Side-chain replacements in a minibinder against a Sulfitobacter ferritin-like protein

The target, a ferritin-like domain-containing protein from Sulfitobacter: MLMNNFKEMYVAELQEARSLEAQLVKALPGMIDDVNEIDLKQVLEAHLTETQGHLERVEAILRRHEAASEEHKDHSMQRLVSEADKWAGMIEDRDQRDAGIIASAQRIEHYEMAVYGTLAAWAKQLGLGEDEKDLRAILTEEQAADHKLTVLAEKEINPLAT

The starting minibinder, 86 residues long: SEEEEEEILRLAMEFIESMRELWRADQEYEAAGGDDDIYESELFRAAMEFSLALSDPDVTPEELRAAIAAVNALRERIEEEEEALQ

In silico complex, binder last:
Amino acid sequence: MLMNNFKEMYVAELQEARSLEAQLVKALPGMIDDVNEIDLKQVLEAHLTETQGHLERVEAILRRHEAASEEHKDHSMQRLVSEADKWAGMIEDRDQRDAGIIASAQRIEHYEMAVYGTLAAWAKQLGLGEDEKDLRAILTEEQAADHKLTVLAEKEINPLAT
Amino acid sequence: SEEEEEEILRLAMEFIESMRELWRADQEYEAAGGDDDIYESELFRAAMEFSLALSDPDVTPEELRAAIAAVNALRERIEEEEEALQ
């Protein structure tokens, strides 16, 4: 599909963001099941709830634009989830596996931050203040989730994996 | 080749990190009282290049390296201006 204007590009990127959130909602339960440490399991469980909220908020933005939800699949998230599954399956030691799961989750969070920052910048350029506010709120939540994982990695998980 | 595919994946992750740092720098510039309109066109273009590059099945390592360098240069300029405001 060829895109003829910036608004169409913005909507397409929103559709990819919906796709990535839907994929993460689907993938997180399996990642949670693979986790050994209770604190990491709880952080990922809270993030699943947040991710469902992000999916709903992106879908609401798409409805404001009268855009279909399921047009543009995000292939980058598909690859990141596939790599996360592969890493978890390759690591036998439970403490090393938890460290791998954090690394995979943080790569996913970093990608989401890049995407939501992109969307916020585009919403600002388009003069879509309500969209921009929603997208920046999601970005802040993703930044907080990443910070929690960093703290867990440094204080609890990485020391046990060595 | 497998080495080329692995390099493209590594550069894609580096690009993601560069964009994350760009957005952090933009947020800090705004918080420091910077005029959020000055960099708007450059931030928009960086966001566009990121989206197009990550969705391009034919993207090359050279294209990714150039885009990353451009984003890092923009981030450094924003950080310098933010520092000058303090």
């Amino acid at each position: 599909m060829l895109m003829n204007n910036f608004k169409e590009m913005y909507v397409a990127e929103l559709q990819e963001a919906r796709s990535l959130e839907a994929q993460l909602v689907k993938a997180l339960p399996g990642m949670i099941d693979d986790v050994n440490e209770i604190d990491l399991k709880q952080v990922l469980e809270a993030h699943l709830t947040e991710t469902q909220g992000h999916l709903e908020r992106v879908e609401a933005i798409l409805r404001r634009h009268e855009a279909a939800s399921e047009e543009h699949k995000d292939h980058s998230m598909q690859r990141l989830v596939s790599e996360a599954d592969k890493w978890a399956g390759m690591i036998e030691d439970r403490d090393q596996r938890d460290a791998g799961i954090i690394a995979s989750a943080q790569r996913i969070e970093h990608y989401e931050m890049a995407v939501y920052g992109t969307l916020a910048a585009w919403a600002k350029q388009l003069g879509l203040g309500e969209d921009e506010k929603d997208l920046r709120a999601i970005l802040t939540e993703e930044q907080a989730a990443d910070h929690k994982l960093t703290v867990l990695a440094e204080k609890e998980i990485n020391p046990l994996a060595t | 080749s497998e080495e080329e595919e692995e390099e493209i994946l590594r550069l894609a992750m580096e690009f993601i990190e560069s964009m994350r740092e760009l957005w952090r720098a933009d947020q800090e510039y705004e918080a420091a009282g910077g005029d959020d309109d000055i960099y708007e066109s450059e931030l928009f273009r960086a966001a566009m290049e990121f989206s197009l590059a990550l969705s391009d099945p034919d993207v090359t390592p050279e294209e990714l390296r150039a885009a990353i360098a451009a984003v890092n240069a923009l981030r450094e300029r924003i950080e310098e201006e933010e520092e000058a405001l303090q």

The site lies on the target's helices. Binder helix 1 runs along target His110, Tyr111, Ala114 and Gly117, while helix 2 faces target Phe6, Met9, Glu13 and Trp122. All structures described here, and all gains, losses and unchanged results, are computed estimates rather than measurements. Replacements are always in the binder, and each design is built on and compared with the working design, the best so far.

What does Trp23Tyr/Ser51Val do? In helix 1, Trp23 covers target Ala114, Gly117, Thr118 and Ala121 and hydrogen-bonds to the Ala114 backbone. In helix 2, Ser51 hydrogen-bonds to target Glu13 and touches Trp122. This design is expected to be a much weaker binder. No reliable bound arrangement emerges, and neither replacement can be blamed separately.

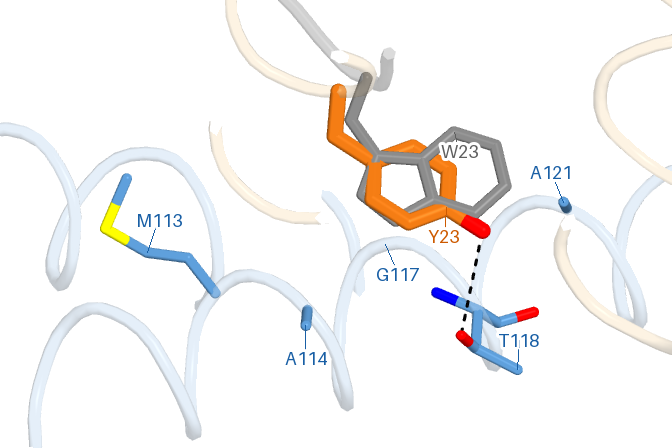
Trp23Tyr near target Ala114 and Thr118, with the old side chain gray, the new one orange and target residues blue. The close-ups each come from a single predicted structure, whose polar contacts are dashed; some don't hold up in repeat predictions, and the text doesn't count them.

How does Phe15Tyr/Asp37Glu/Leu43Ile/Met48Ile fare? Of the original residues, only Met48 in helix 2 has a steady partner, target Met9. The result is expected to be a far weaker binder. Its position on the target is uncertain, although each replacement is chemically conservative.

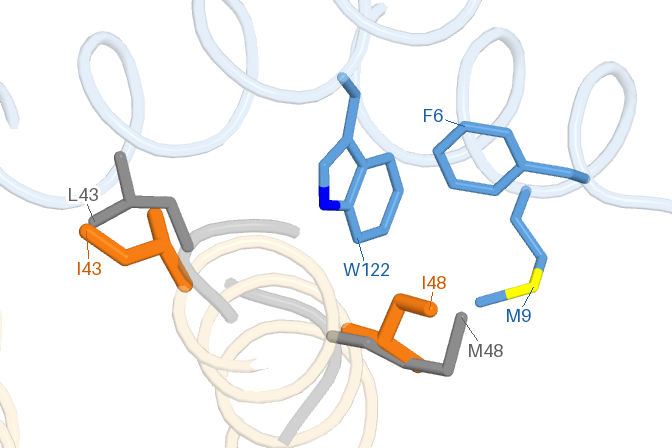
Met48Ile and Leu43Ile, with target Phe6, Met9 and Trp122.

What follows from Glu17Gln? Glu17 in helix 1 rests against target His110 and hydrogen-bonds to it. The glutamine version is expected to be a weaker binder. Both contacts survive, though binder Asp36 loses a backbone hydrogen bond to target Lys124. The negative charge may matter beside target His110 and Arg107.

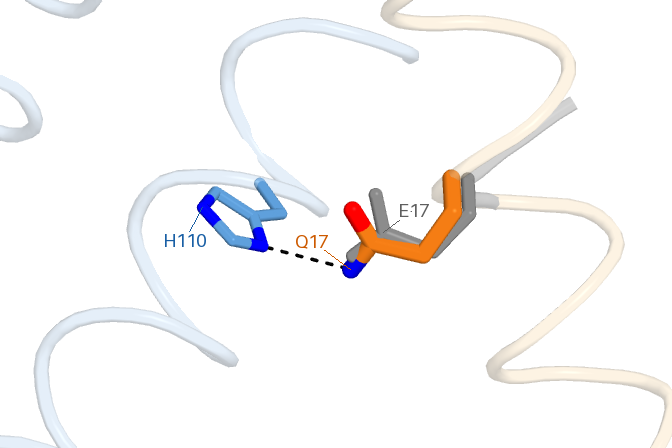
Glu17Gln beside target His110.

What about Leu43Ile alone? Leu43 in helix 2 makes no lasting contact with the target. This design is expected to be a much weaker binder and cannot be placed reliably. Contacts do not explain why, but isoleucine branches close to the backbone and may disturb the binder's own packing. This replacement could account for the earlier loss in the design containing it.

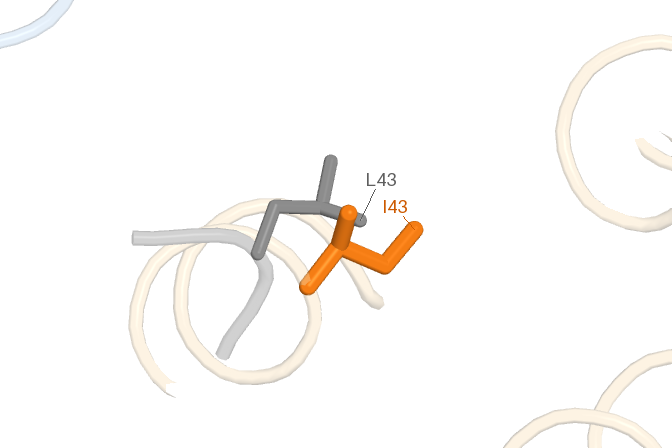
Leu43Ile, with no target residue near enough to draw.

How does the site respond to Ile16Trp? Ile16 in helix 1 sits against target His110 and Tyr111. A far weaker binder is expected. No dependable complex is predicted, perhaps because the indole ring is too bulky for this space.

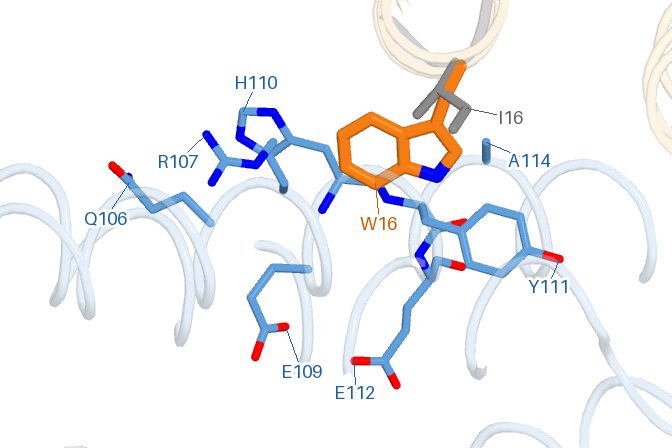
Ile16Trp laid onto the earlier design's pose, near target His110 and Tyr111.

What happens with Arg20Ala? Arg20, one turn along helix 1, lies against target His110 and Met113. This is expected to be a much stronger binder, and it becomes the working design. Ala20 keeps both contacts, binder Arg24 gains a salt bridge to target Asp146, and binder Trp23 and Gln27 reach target Leu139, although hydrogen bonds to target Gln143 and Lys124 disappear. The small, helix-favoring alanine probably lets the helix settle more comfortably.

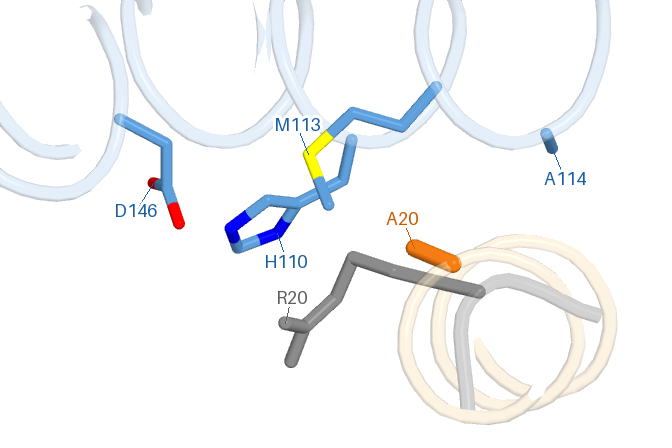
Arg20Ala with target His110, Met113 and Asp146.

Where does Ile16Phe/Trp23Ile lead? Binder Ile16 touches target His110 and Tyr111, while binder Trp23 covers the patch around target Gly117. The pair is expected to make a much weaker binder. Phe16 trades target His110 for Leu80, and binder Glu17 loses its hydrogen bond to that histidine. Ile23 gives up target Thr118, Ala121 and the backbone hydrogen bond. Crowding at 16, poorer coverage at 23, or both may be responsible.

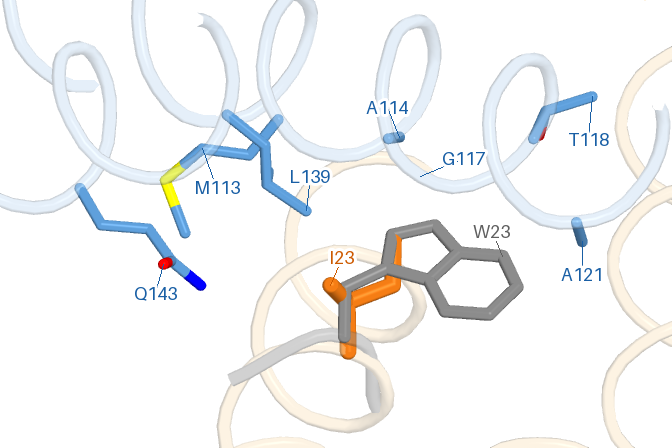
Trp23Ile with target Ala114, Gly117 and Leu139.

What does Glu17Asp change? It shortens the acid that leans on and hydrogen-bonds to target His110. An equally good binder is expected, and the working design stays. Asp17 keeps the hydrogen bond without the packing. Taken with the glutamine result, this suggests that charge matters more than length here.

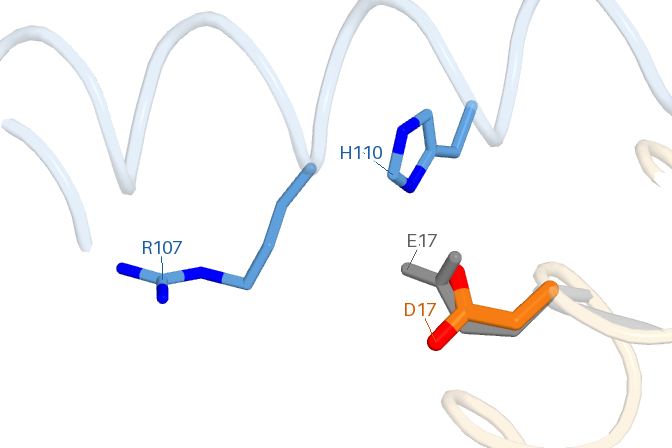
Glu17Asp with target Arg107 and His110.

How does Leu9Glu/Ala20Met/Asp36Tyr/Phe44Tyr turn out? Leu9 touches target Arg79, and Ala20 touches target His110 and Met113. The binder's loop residue Asp36 forms a salt bridge with target Lys124, and its Phe44 meets target Phe6, Trp122 and Gln125. This design is expected to be a far weaker binder. Glu9 gains a salt bridge, Tyr36 exchanges one for packing, and Met20 and Tyr44 keep the same partners. Renewed bulk at 20 is a plausible cause, but it is not isolated.

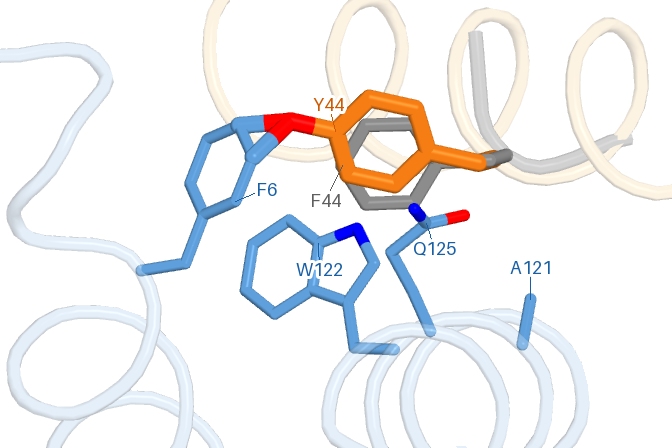
Phe44Tyr with target Phe6, Trp122 and Gln125.

What is the effect of Trp23Pro? Trp23 spreads from target Ala114 to Ala121 and also touches target Leu139. The proline version is expected to be a much weaker binder. It finds no convincing placement, probably because proline both removes the broad ring and disrupts helix 1.

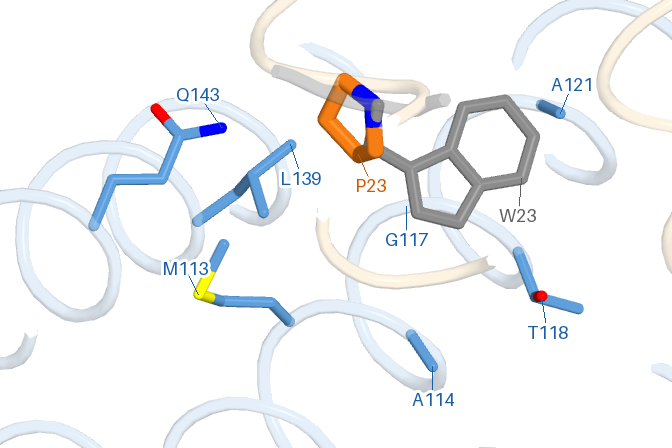
Trp23Pro laid onto the earlier design's pose, near target Ala114, Gly117 and Thr118.

And Asp26Glu? Asp26 in helix 1 forms a salt bridge with target Arg136. The design is expected to be a comparable binder and is not kept. Glu26 makes the same bridge, so either acid apparently reaches the flexible arginine.

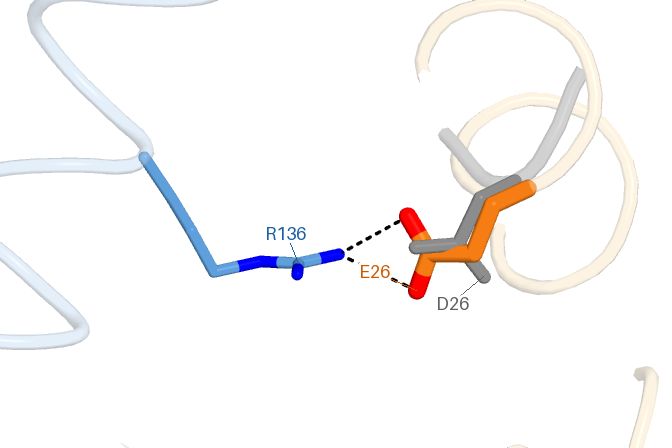
Asp26Glu beside target Arg136.

What comes of Leu9Ile/Met13Ser/Glu40Leu/Leu54Met? The first three positions touch target Arg79, Arg107 and Lys124, respectively, and binder Leu54 grazes target Ser76 and Tyr111. Predicted binding is about unchanged, so the working design stands. Ile9 makes only faint contact and Ser13 no steady one, while Leu40 and Met54 behave like their predecessors. These contacts seem forgiving, though opposing effects could cancel.

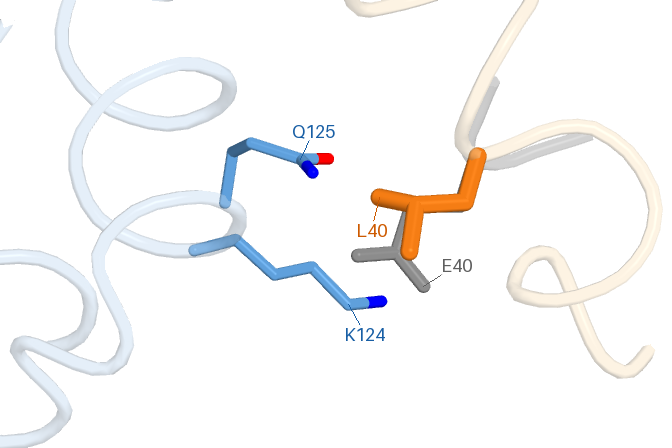
Glu40Leu with target Lys124 and Gln125.

What does Asp26Glu/Glu30Leu bring? Both helix 1 positions face target Arg136, which Asp26 bridges and Glu30 only brushes. The pair is expected to make a stronger binder and is carried forward. Those contacts persist, while binder Asp37 loses a salt bridge to target Lys124, so contacts do not explain the gain. Since Asp26Glu alone is neutral, Leu30 or the combination is implicated, possibly through helix stability.

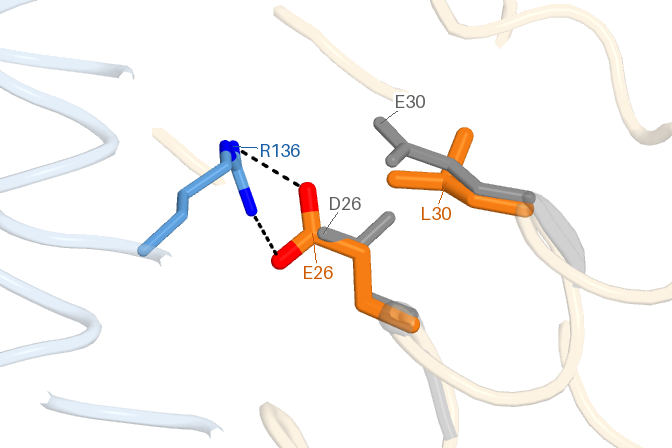
Asp26Glu and Glu30Leu beside target Arg136.

How does Trp23Phe compare? Trp23 still covers its patch and hydrogen-bonds to the backbone of target Ala114. This is expected to be a similar binder, and tryptophan stays. Phe23 retains target Ala114, Gly117 and Thr118 but loses Ala121, Leu139 and the hydrogen bond, while binder Asp37 regains its bridge. A flat, nonpolar ring over these small residues may be what counts.

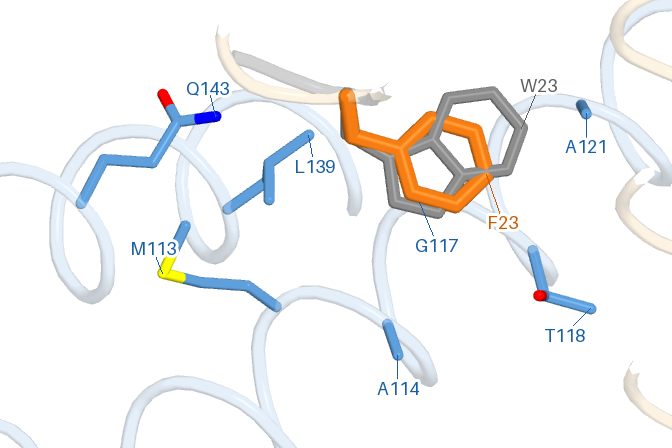
Trp23Phe with target Ala114, Gly117 and Thr118.

What happens with Ala47Leu? Ala47 in helix 2 rests on target Thr118. A much weaker binder is expected. The model gives no trustworthy complex, suggesting that leucine does not fit where the helices approach closely.

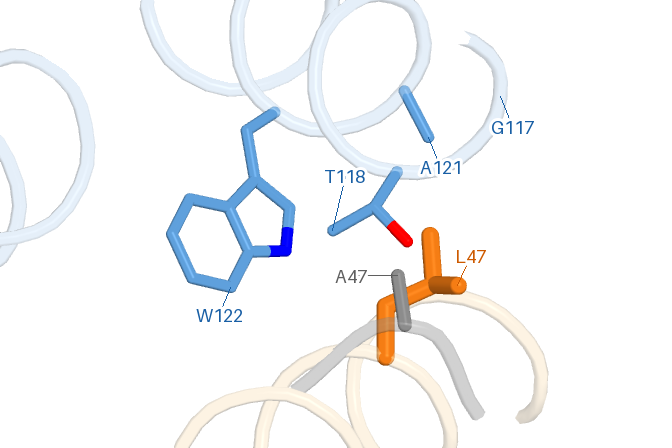
Ala47Leu with target Thr118, Ala121 and Trp122.

What about Trp23Phe/Asp36Asn? It changes the ring over target Gly117 and the loop acid paired with target Lys124. The design is expected to be about as strong a binder and is not adopted. Phe23 sits as before, and Asn36 only skims the lysine. Binder Asp37 takes up a salt bridge to it, which may compensate.

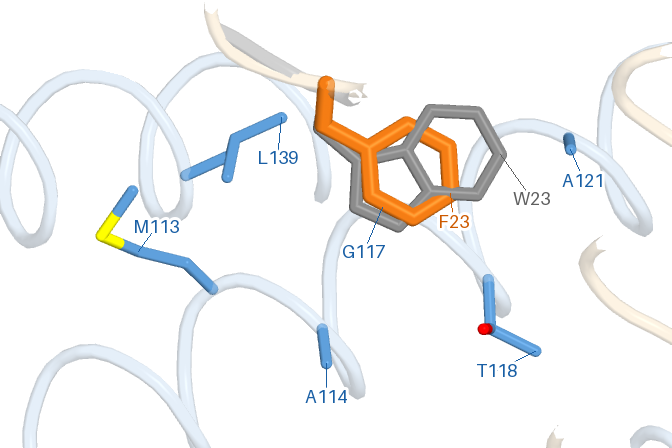
Trp23Phe with target Ala114, Thr118 and Leu139.

How does Phe44Val/Ala47Gly/Ser51Ile/Ser55Lys fare? Along helix 2, Phe44 meets target Phe6, Trp122 and Gln125; Ala47 meets target Thr118; Ser51 meets target Glu13 and Trp122; and Ser55 has no steady partner. This is expected to be a stronger binder and becomes the working design. Val44 keeps the old partners, adding target Ala121 and a backbone hydrogen bond to target Trp122. Gly47 makes only light contact, Ile51 packs against both partners without serine's hydrogen bond, and Lys55 forms salt bridges with target Glu13 and Glu16. Closer fit and complementary charge may both help, but no single replacement can be credited.

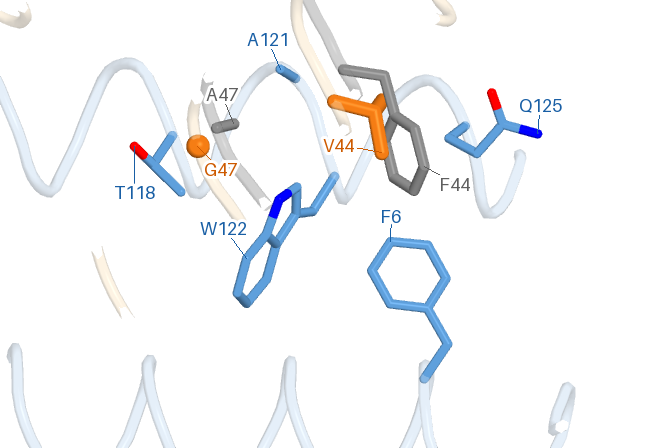
Phe44Val and Ala47Gly with target Phe6, Thr118 and Trp122.

What does Arg24Ala/Ile51Met do? Arg24 forms a salt bridge with target Asp146, and Ile51 lies against target Glu13 and Trp122. A binder of similar strength is expected, so neither replacement is kept. Ala24 loses the bridge and just reaches target Gln143, while Met51 adds target Val115 and Thr118. Extra packing may offset the lost bridge, or both may matter little.

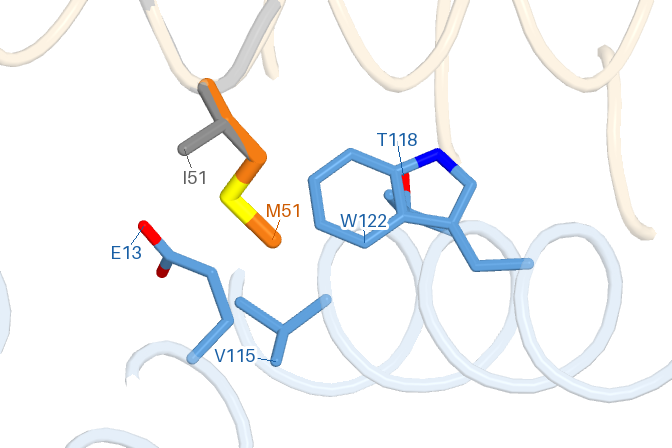
Ile51Met with target Glu13, Val115, Thr118 and Trp122.

The best design overall carries Arg20Ala/Asp26Glu/Glu30Leu/Phe44Val/Ala47Gly/Ser51Ile/Ser55Lys. Its interface is confidently predicted, and it is expected to be a much stronger binder than the starting design.

Its sequence: SEEEEEEILRLAMEFIESMAELWRAEQEYLAAGGDDDIYESELVRAGMEFILALKDPDVTPEELRAAIAAVNALRERIEEEEEALQ

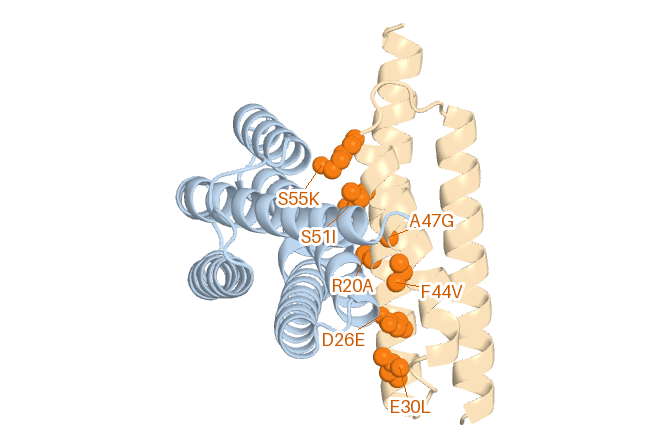
The final complex, with the target pale blue, the binder pale orange and side chains that differ from the start as orange spheres.

Against this target, the predictions favor a close-fitting helix 1: isoleucine at 16 against target His110 and Tyr111, an acid at 17, a small alanine at 20, and tryptophan or phenylalanine at 23 over target Ala114 and Gly117. On helix 2, they favor Val44, Gly47, Ile51 and Lys55 as a set, packing around target Trp122 and offering a positive charge to target Glu13 and Glu16. Salt bridges to target Lys124, Arg136 and Asp146 border this core and appear more adaptable. The predictions argue against bulkier side chains at binder positions 16, 20 and 47, glutamine at 17, proline at 23, and isoleucine in place of Leu43, even though that leucine has no steady contact with the target.